User: One phenylalanine stands out on this target, the protein component of ribonuclease P from Buchnera aphidicola: six residues of the starting nanobody pack against it. Here are both chains, each numbered straight through from its first residue.
Target: MNKICLFFFTEEFRLSKAVHFNFVFTKPFRVKISEIILLGRYNSLKNSRIGISISKKNIKYAHERNRLKRVIRETFRVSKCRMIGIDFIIIVTKNAVKINSSIFREKLNRLWLNVFKKKIFYQ
Starting nanobody: QVQLVESGGGLVQAGGSLRLSCAASGRTSSIVLMGWFRQAPGKEREFVAAILWSDGSTYYADSVKGRFTISRDNAKNTVYLQMNSLKPEDTAVYYCAAIVVDDDDDTVYDGDTYWGQGTQVTVSS

Backbone model:
Amino acid sequence: MNKICLFFFTEEFRLSKAVHFNFVFTKPFRVKISEIILLGRYNSLKNSRIGISISKKNIKYAHERNRLKRVIRETFRVSKCRMIGIDFIIIVTKNAVKINSSIFREKLNRLWLNVFKKKIFYQ
Amino acid sequence: QVQLVESGGGLVQAGGSLRLSCAASGRTSSIVLMGWFRQAPGKEREFVAAILWSDGSTYYADSVKGRFTISRDNAKNTVYLQMNSLKPEDTAVYYCAAIVVDDDDDTVYDGDTYWGQGTQVTVSS
């Protein structure tokens, strides 16, 4: 709880910065599930950063895009992936509109765990 | 496997224009992101522009904003870089790059980034 309250997304990874594209295009690791494509690359920071891409073309309604963003951010904040020094880009597919927040949260928690396990074993 | 082939480079005078093309072939159905990078002699490769495949959002390095435009043709799996108001400092080999994400199997892979062979752009004074 307290660590979540102290974590701010003011340092969100934004695709608009050239240095972040240099990172993403140089051998990102990836994982894909039906609802989410995750790209990641080590940064030189202690903390991880997250950028979220949800297309109006894929997810028509703003309240749905905001719901999905909120769940992604919340699960990231409590995950061990927050502290492993990775810049993440999360791309939400059209399939995410077909599932409720409870199911989406469960898939995200599993996704974050799989990423953490893989990257901690690499190091 | 994705193969990227750049074209449209050449020699042009300062103030001129060129249009680069990058055609993707092979397993192109899962392209997520495409972009252009450039490398001048003795310098590191640097980001120029990118386009997100899902919604067509475009991104530019500060040095090219307002002069360069990235666009795409999804039917041809091709991206373009329209380069206007060219300057001698734009002289470089321009590389096309693509990020491809194939199956949704919940497996974490090291990345699938594909690069073209490059096309030379030379801007004379």
Which residue is it, and what surrounds it?

Model: It is target Phe25. The binder's Leu33, Phe37, Ala97, Ile99, Thr113 and Trp115 all pack against it. Nearby, CDR2 reaches target Phe21, Ser55 and Ile91, while the long CDR3 runs along the strand from Phe29 to Ile33, where Arg30 and Lys32 add positive charge. Structures and verdicts alike are computed, not measured: each statement about binding is a prediction drawn from a modelled interface. The starting design is the first reference.

User: Trial 1 makes three CDR3 mutations: V108Q, G111F and D112H. What do they replace?

Model: Val108 packs on target Phe29, Val31, Val115 and Lys118. Gly111 forms a backbone-to-backbone hydrogen bond with Pro28, and Asp112 has no steady contact. The trio is disfavored by the calculation, so the reference stays. The model finds no reliable placement for the variant, leaving no new contacts to read. One plausible reason is that polar glutamine suits this largely hydrophobic patch less well than valine.

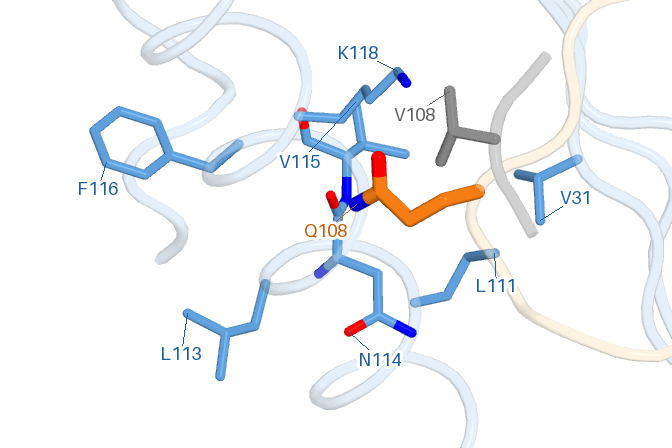
V108Q, with the old side chain in gray, the new one in orange and target residues including Val31, Val115 and Lys118 in blue. In every panel, a dashed line is a polar contact in that particular model; the text follows the consensus of the predictions, so the two can differ.

User: Trial 2 pairs G35D in CDR1 with I99P and G111Y in CDR3. What is at stake?

Model: Gly35 only grazes target Phe25. Ile99 is buried in contacts with Val24, Phe25, Pro28 and Leu39, and Gly111 still has its backbone bond to Pro28. The calculation disfavors this set too, and the reference is unchanged. Again the pose is unreliable, so new contacts can't be named. Proline is smaller than isoleucine and probably fills the hydrophobic site less well, but the three mutations aren't separated.

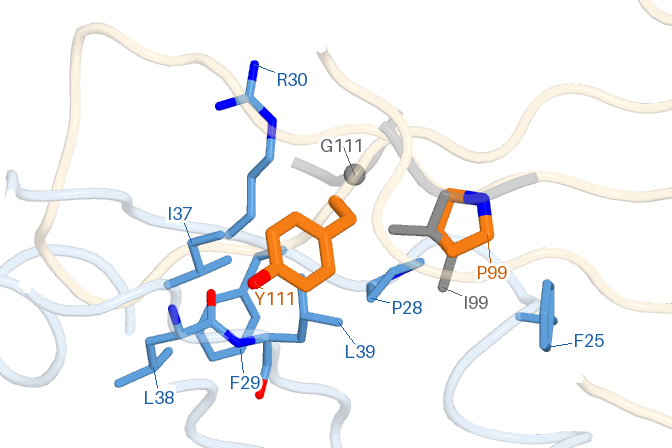
I99P and G111Y, drawn with target residues including Phe25, Pro28, Arg30 and Leu39.

User: Trial 3 has D55G and S57N in CDR2, plus D106G in CDR3. Isn't Asp106 well connected?

Model: Very. It packs on target Ile33, forms a salt bridge with Arg110, hydrogen-bonds to Asn114 and shares a backbone-to-backbone bond with Lys32. Asp55 packs on Ser55, and Ser57 touches nothing steadily. The combination is strongly favored by the calculation and becomes the reference. Gly106 keeps only the Lys32 backbone bond, while Asn57 now packs on Ser55. Elsewhere, the binder's Ser54 gains a hydrogen bond to Asn58, and the backbone of Gly111 gains one to Arg30. These contacts don't explain so large a gain, and no single mutation can claim it.

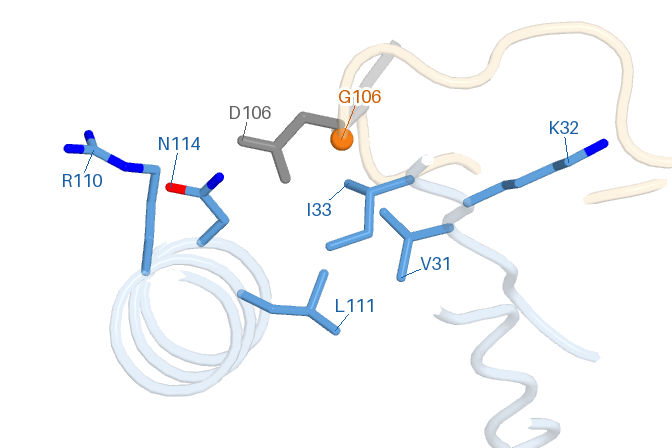
D106G, with target Lys32, Ile33, Arg110 and Asn114 among the residues shown.

User: Trial 4 changes three CDR3 neighbors: V108Y, Y109R and D110E. What do the old residues do?

Model: Val108 now touches target Asn114 as well as its earlier partners. Tyr109 packs on Arg30 and bonds to it backbone to backbone, and Asp110 makes a salt bridge with Lys119. This variant is disfavored by the calculation, and the reference holds. Tyr108 keeps only Phe29 and Val31, Arg109 keeps only the backbone bond, and Glu110 merely grazes Pro28 and Phe29. Gly106 gains a backbone bond to Asn114, but Gly111 loses its bond to Arg30. Placing Arg109 beside the like-charged Arg30 may contribute.

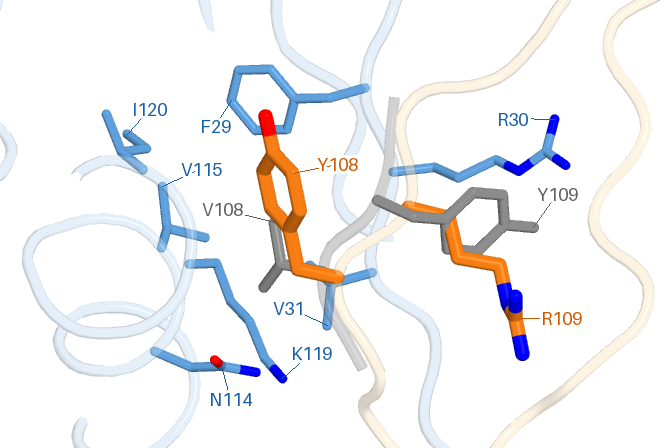
V108Y and Y109R, shown with target Phe29, Arg30, Val31 and Val115 among others.

User: Trial 5 returns to I99P, now with G111E and D112S. What does each replace?

Model: Ile99 has its four partners, target Val24, Phe25, Pro28 and Leu39. Gly111 gives a backbone hydrogen bond to Arg30, which Asp112 barely reaches. Strongly disfavored by the calculation, the set leaves the reference alone. No trustworthy pose emerges. The smaller proline may again cost hydrophobic packing, though its companions could share the blame.

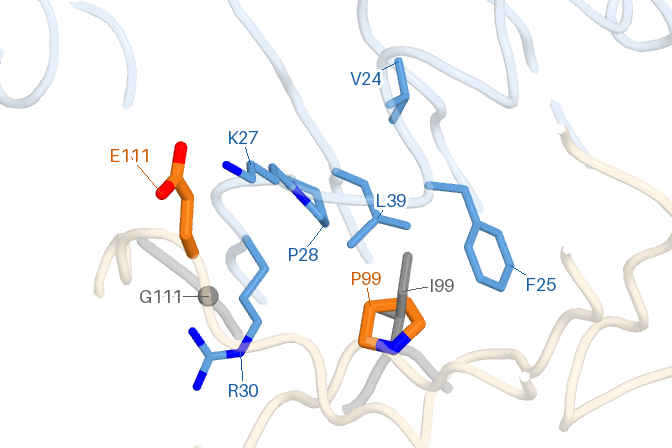
I99P and G111E, near target Val24, Phe25, Pro28 and Arg30.

User: Trial 6 tests D110T with D112G. Does the salt bridge matter?

Model: Asp110 pairs with target Lys119, while Asp112 only brushes Arg30. The calculation neither favors nor disfavors the change, so the reference is kept. Thr110 packs on Phe29 and Tyr122 instead, the backbone of Gly112 bonds to Arg30, and that of Gly106 bonds to Asn114. These new contacts may offset the lost charge pairing.

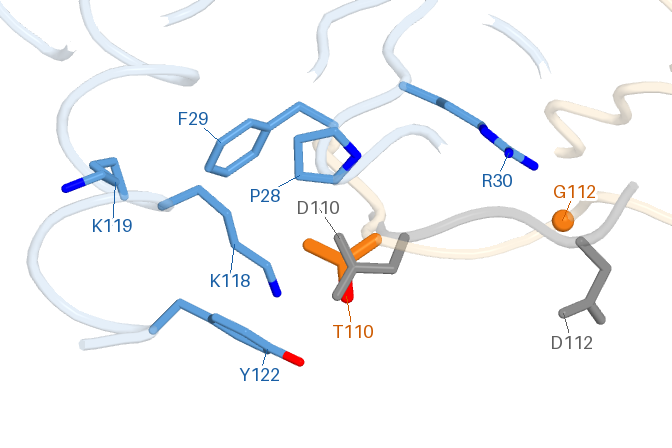
D110T and D112G, with target Phe29, Arg30, Lys119 and Tyr122 among the residues drawn.

User: Trial 7 joins I99L, D104P and D110E. Two of those look conservative.

Model: They do. Ile99 holds its hydrophobic site, Asp104 packs on target Lys32 and Ile33, and Asp110 pairs with Lys119. The set is strongly disfavored by the calculation, and the reference remains. The model can't place this variant dependably. Pro104 removes a negative charge near Lys32, a possible cause, but the trial can't isolate it.

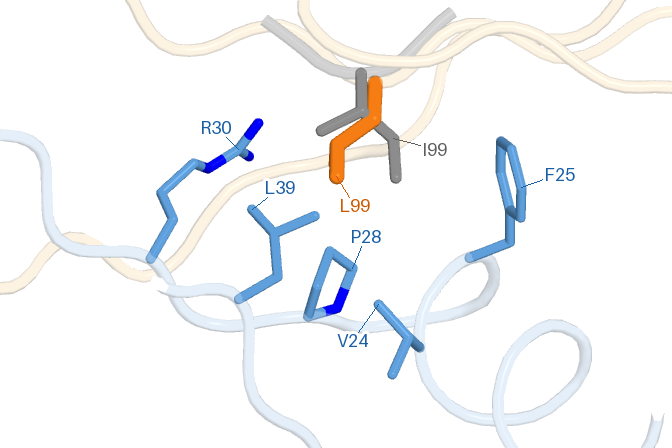
I99L, facing target Val24, Phe25, Pro28 and Leu39.

User: Trial 8 swaps similar hydrophobic residues: L52I in CDR2 and V100L in CDR3. What do they touch?

Model: Leu52 packs on target Ile91, and Val100 gives a backbone hydrogen bond to Arg30. The pair is favored by the calculation and becomes the new reference. Ile52 and Leu100 keep those same contacts, while Ile99 loses its packing on Leu39. Nothing in the contacts accounts for the improvement.

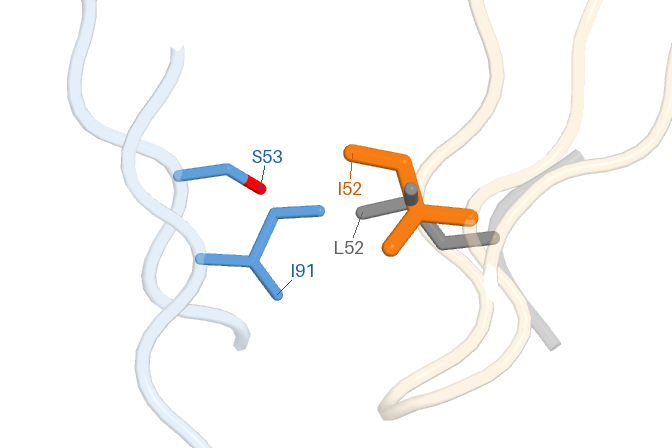
L52I, beside target Ser53 and Ile91.

User: Trial 9 combines D110E and T113N. What do the old side chains do?

Model: Asp110 has its salt bridge with target Lys119. Thr113 packs on Phe25, and its side chain hydrogen-bonds to that residue's backbone. The outcome is level, neither favored nor disfavored by the calculation, and the reference stays. Glu110 retains the salt bridge and packs on Phe29. Asn113 retains the bond to Phe25's backbone, packs on Pro28 and adds a hydrogen bond to Arg30, while Ile99 regains Leu39. Like-for-like charge and polarity plausibly explain the tolerance.

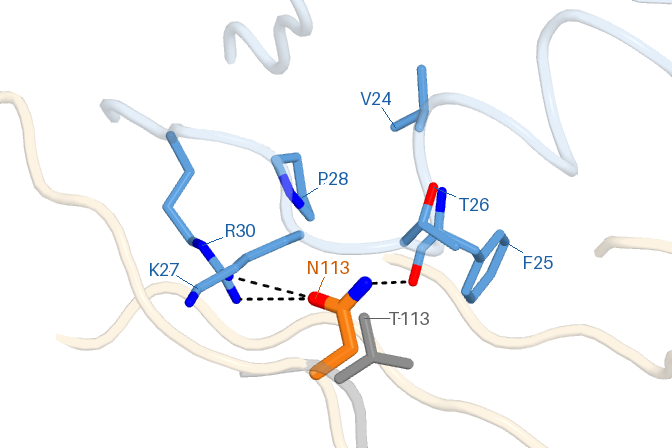
T113N, among target residues including Phe25, Pro28 and Arg30.

User: Trial 10 puts Y59N in CDR2 and G111Y in CDR3. What does Tyr59 contribute?

Model: It packs on target Leu15 and Phe21 and hydrogen-bonds to Ser53. Gly111 supplies its backbone bond to Arg30. The calculation strongly disfavors the pair, and the reference stands. With no dependable pose, the new contacts are unknown. Asparagine lacks tyrosine's aromatic ring, a likely loss beside Phe21, though G111Y may also contribute.

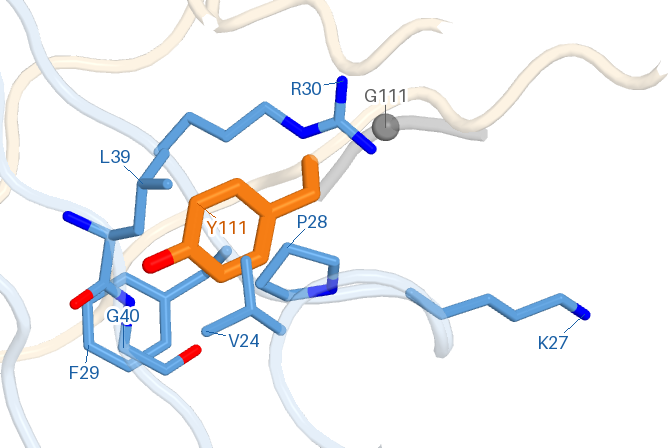
G111Y, with target Pro28, Phe29, Arg30 and Leu39 among its surroundings.

User: Trial 11 contains N57D, T107W and T113L. What do the old residues touch?

Model: Asn57 hydrogen-bonds to target Ser53 and packs on Ser55. Thr107 just grazes Arg30 and Val31, and Thr113 holds Phe25 through packing and its side-chain bond. Here the mutations are strongly disfavored by the calculation, leaving the reference in place. The predicted pose is too uncertain to read. Leucine's side chain cannot hydrogen-bond, which may hurt at 113, but the effects remain entangled.

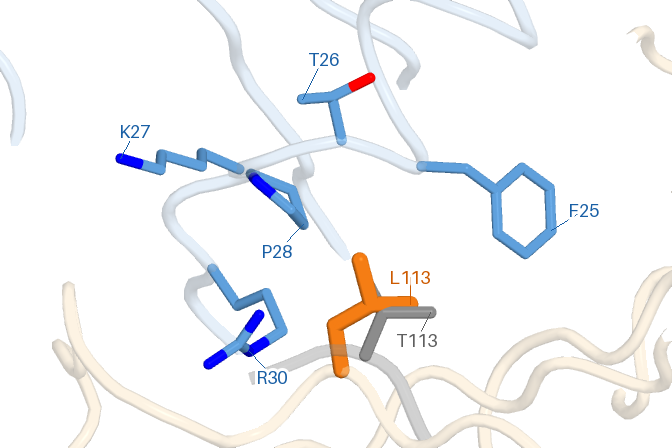
T113L, near target Phe25, Lys27, Pro28 and Arg30.

User: Trial 12 spans S29D in CDR1 and D105S and Y109T in CDR3. What do those residues do?

Model: Ser29 has no steady contact. Asp105 bonds backbone to backbone with target Lys32, and Tyr109 does so with Arg30 while also packing on it. The set is favored by the calculation and becomes the reference. Asp29 still touches nothing steadily, and Ser105 and Thr109 keep their backbone bonds, though Thr109 loses the packing. Ile99 trades Arg30 for Leu39, Asp104 loses Ile33, and Thr113's side chain also bonds to Lys27's backbone. Backbone bonding may explain why 105 and 109 tolerate new side chains; the source of the gain is unclear.

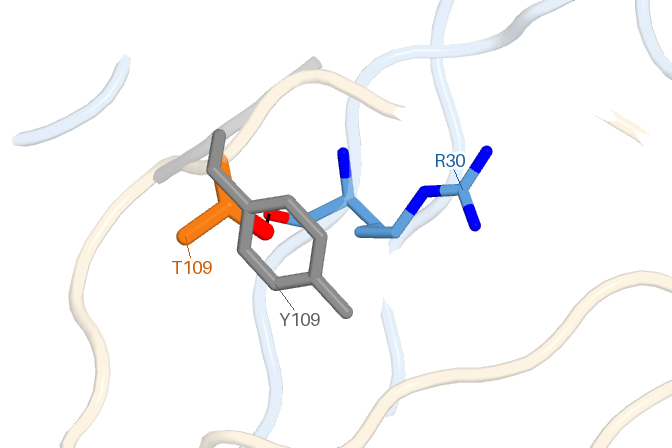
Y109T, beside target Arg30.

User: Trial 13 tries I99Y, D112E and T113L. Could a larger aromatic residue work at 99?

Model: Ile99 starts with target Val24, Phe25, Pro28 and Leu39. Asp112 barely meets Lys27 and Arg30, while Thr113 packs on Phe25 and bonds to the backbones of Phe25 and Lys27. The result is strongly disfavored by the calculation, so the reference survives. Tyr99 keeps Pro28 and Leu39, adding a hydrogen bond to Pro28's backbone, but loses Val24 and Phe25. Leu113 packs on Phe25 and Lys27 without the side-chain bonds. Glu112 gains a salt bridge with Arg30, yet Asp110 loses Lys119 and Ser105 loses its bond to Lys32. Leucine's inability to hydrogen-bond at 113 is one likely cost.

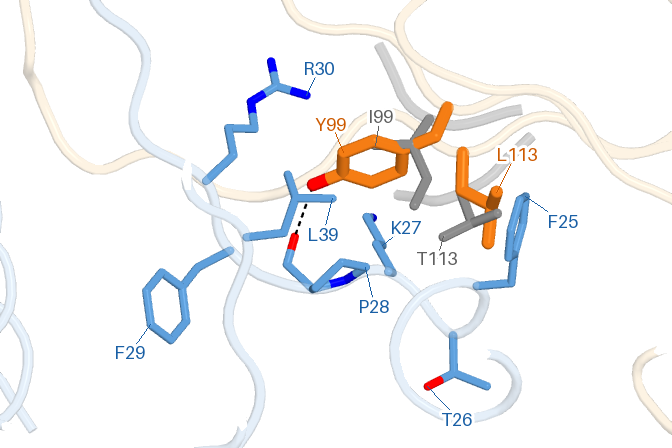
I99Y and T113L, with target Phe25, Lys27, Pro28 and Leu39 among those drawn.

User: Trial 14 uses L100P and G111N. Both positions work through the backbone, don't they?

Model: Yes, each gives a backbone hydrogen bond to target Arg30. The calculation disfavors the pair, and the reference is retained. Both bonds persist; the one lost is Thr113's bond to Lys27's backbone. That is thin evidence for a cause.

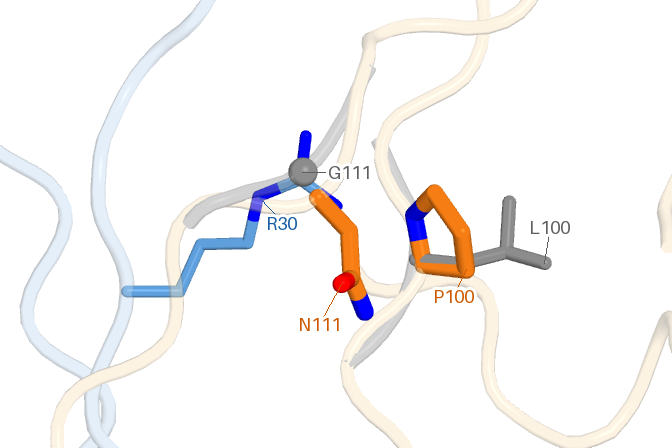
L100P and G111N, around target Arg30.

User: Trial 15 has G35W, Y59V and D104Y. What do they exchange?

Model: Gly35 grazes target Phe25, Tyr59 packs on Leu15 and Phe21 and bonds to Ser53, and Asp104 packs on Lys32. The trio is disfavored by the calculation, with no change of reference. Trp35 packs on Phe25, and Tyr104 packs on and hydrogen-bonds to Lys32. But Val59 reaches only Ala18 and Phe21, Phe37 loses Asn22 and Phe25, and Phe47 loses its backbone bond to Asn22. Losing the aromatic ring at 59 may matter.

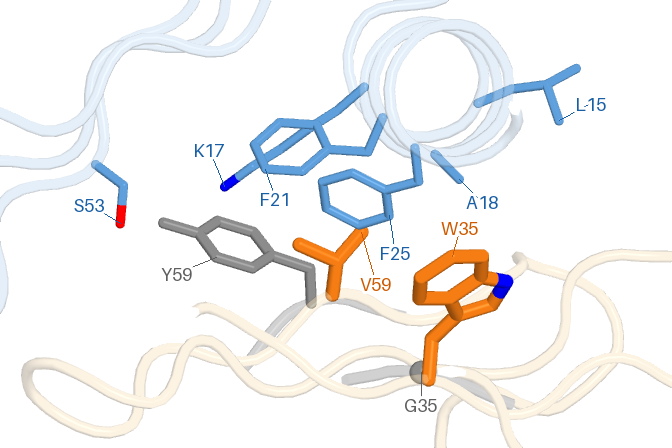
G35W and Y59V, near target Leu15, Phe21, Phe25 and Ser53.

User: Trial 16 pairs N57T with D110Y. What do they replace?

Model: Asn57 bonds to target Ser53 and packs on Ser55, and Asp110 pairs with Lys119. This pair is disfavored by the calculation, and the reference is kept. Thr57 scarcely meets either serine. Tyr110 packs on Phe29, Lys118 and Tyr122 but has no salt bridge, and Thr113 loses Lys27's backbone. The shorter threonine may simply reach less than asparagine.

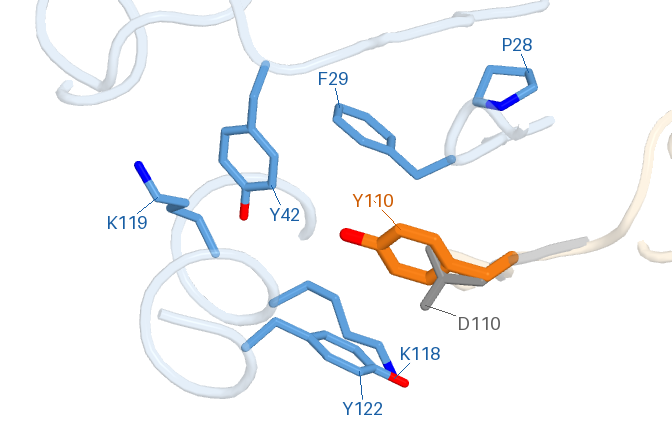
D110Y, with target Phe29, Lys118, Lys119 and Tyr122 among the residues drawn.

User: What is the best design overall, and what does this target want from a binder?

Model: It is the reference set in trial 12, which carries S29D, L52I, D55G, S57N, V100L, D105S, D106G and Y109T. The calculation strongly favors it over the start, with moderate confidence in the interface.
Best design: QVQLVESGGGLVQAGGSLRLSCAASGRTDSIVLMGWFRQAPGKEREFVAAIIWSGGNTYYADSVKGRFTISRDNAKNTVYLQMNSLKPEDTAVYYCAAILVDDDSGTVTDGDTYWGQGTQVTVSS

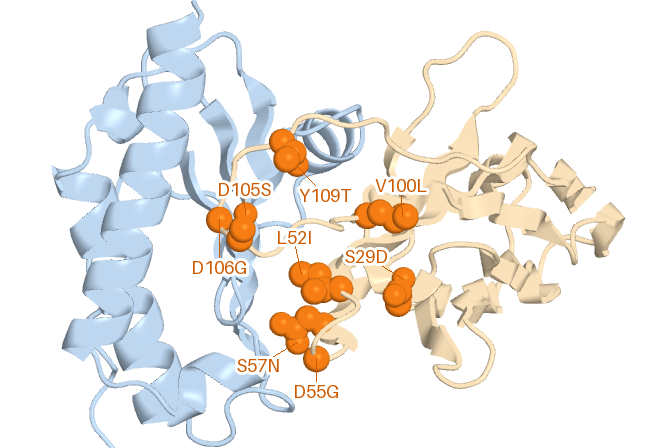
The whole complex, with the target in pale blue, the binder in pale orange and side chains changed from the start as orange spheres.

The predictions favor a hydrophobic core around target Phe25, with Ile99 at its center: proline, leucine and tyrosine there all appear in disfavored sets, though never alone. Val108 suits the patch around Phe29, Val31 and Val115 better than glutamine or tyrosine, with the same caveat. In CDR2, keep an aromatic tyrosine at 59 and asparagine at 57, and a branched hydrophobic residue at 52.

At 113, favor a small polar side chain that can bond to Phe25's backbone; both sets with leucine fare badly. An acidic residue at 110 can pair with Lys119, but threonine is tolerated in one combination. Keep Asp104 near Lys32, and glycine at 111, where every replacement tried sits in a disfavored set. Positions 105 and 109 have more freedom while their backbone bonds persist, although arginine at 109 is a risk beside Arg30. Finally, glycine at 106 is a caution against counting contacts: fewer bonds there accompany the largest predicted gain, in a trial that cannot say which mutation earns it.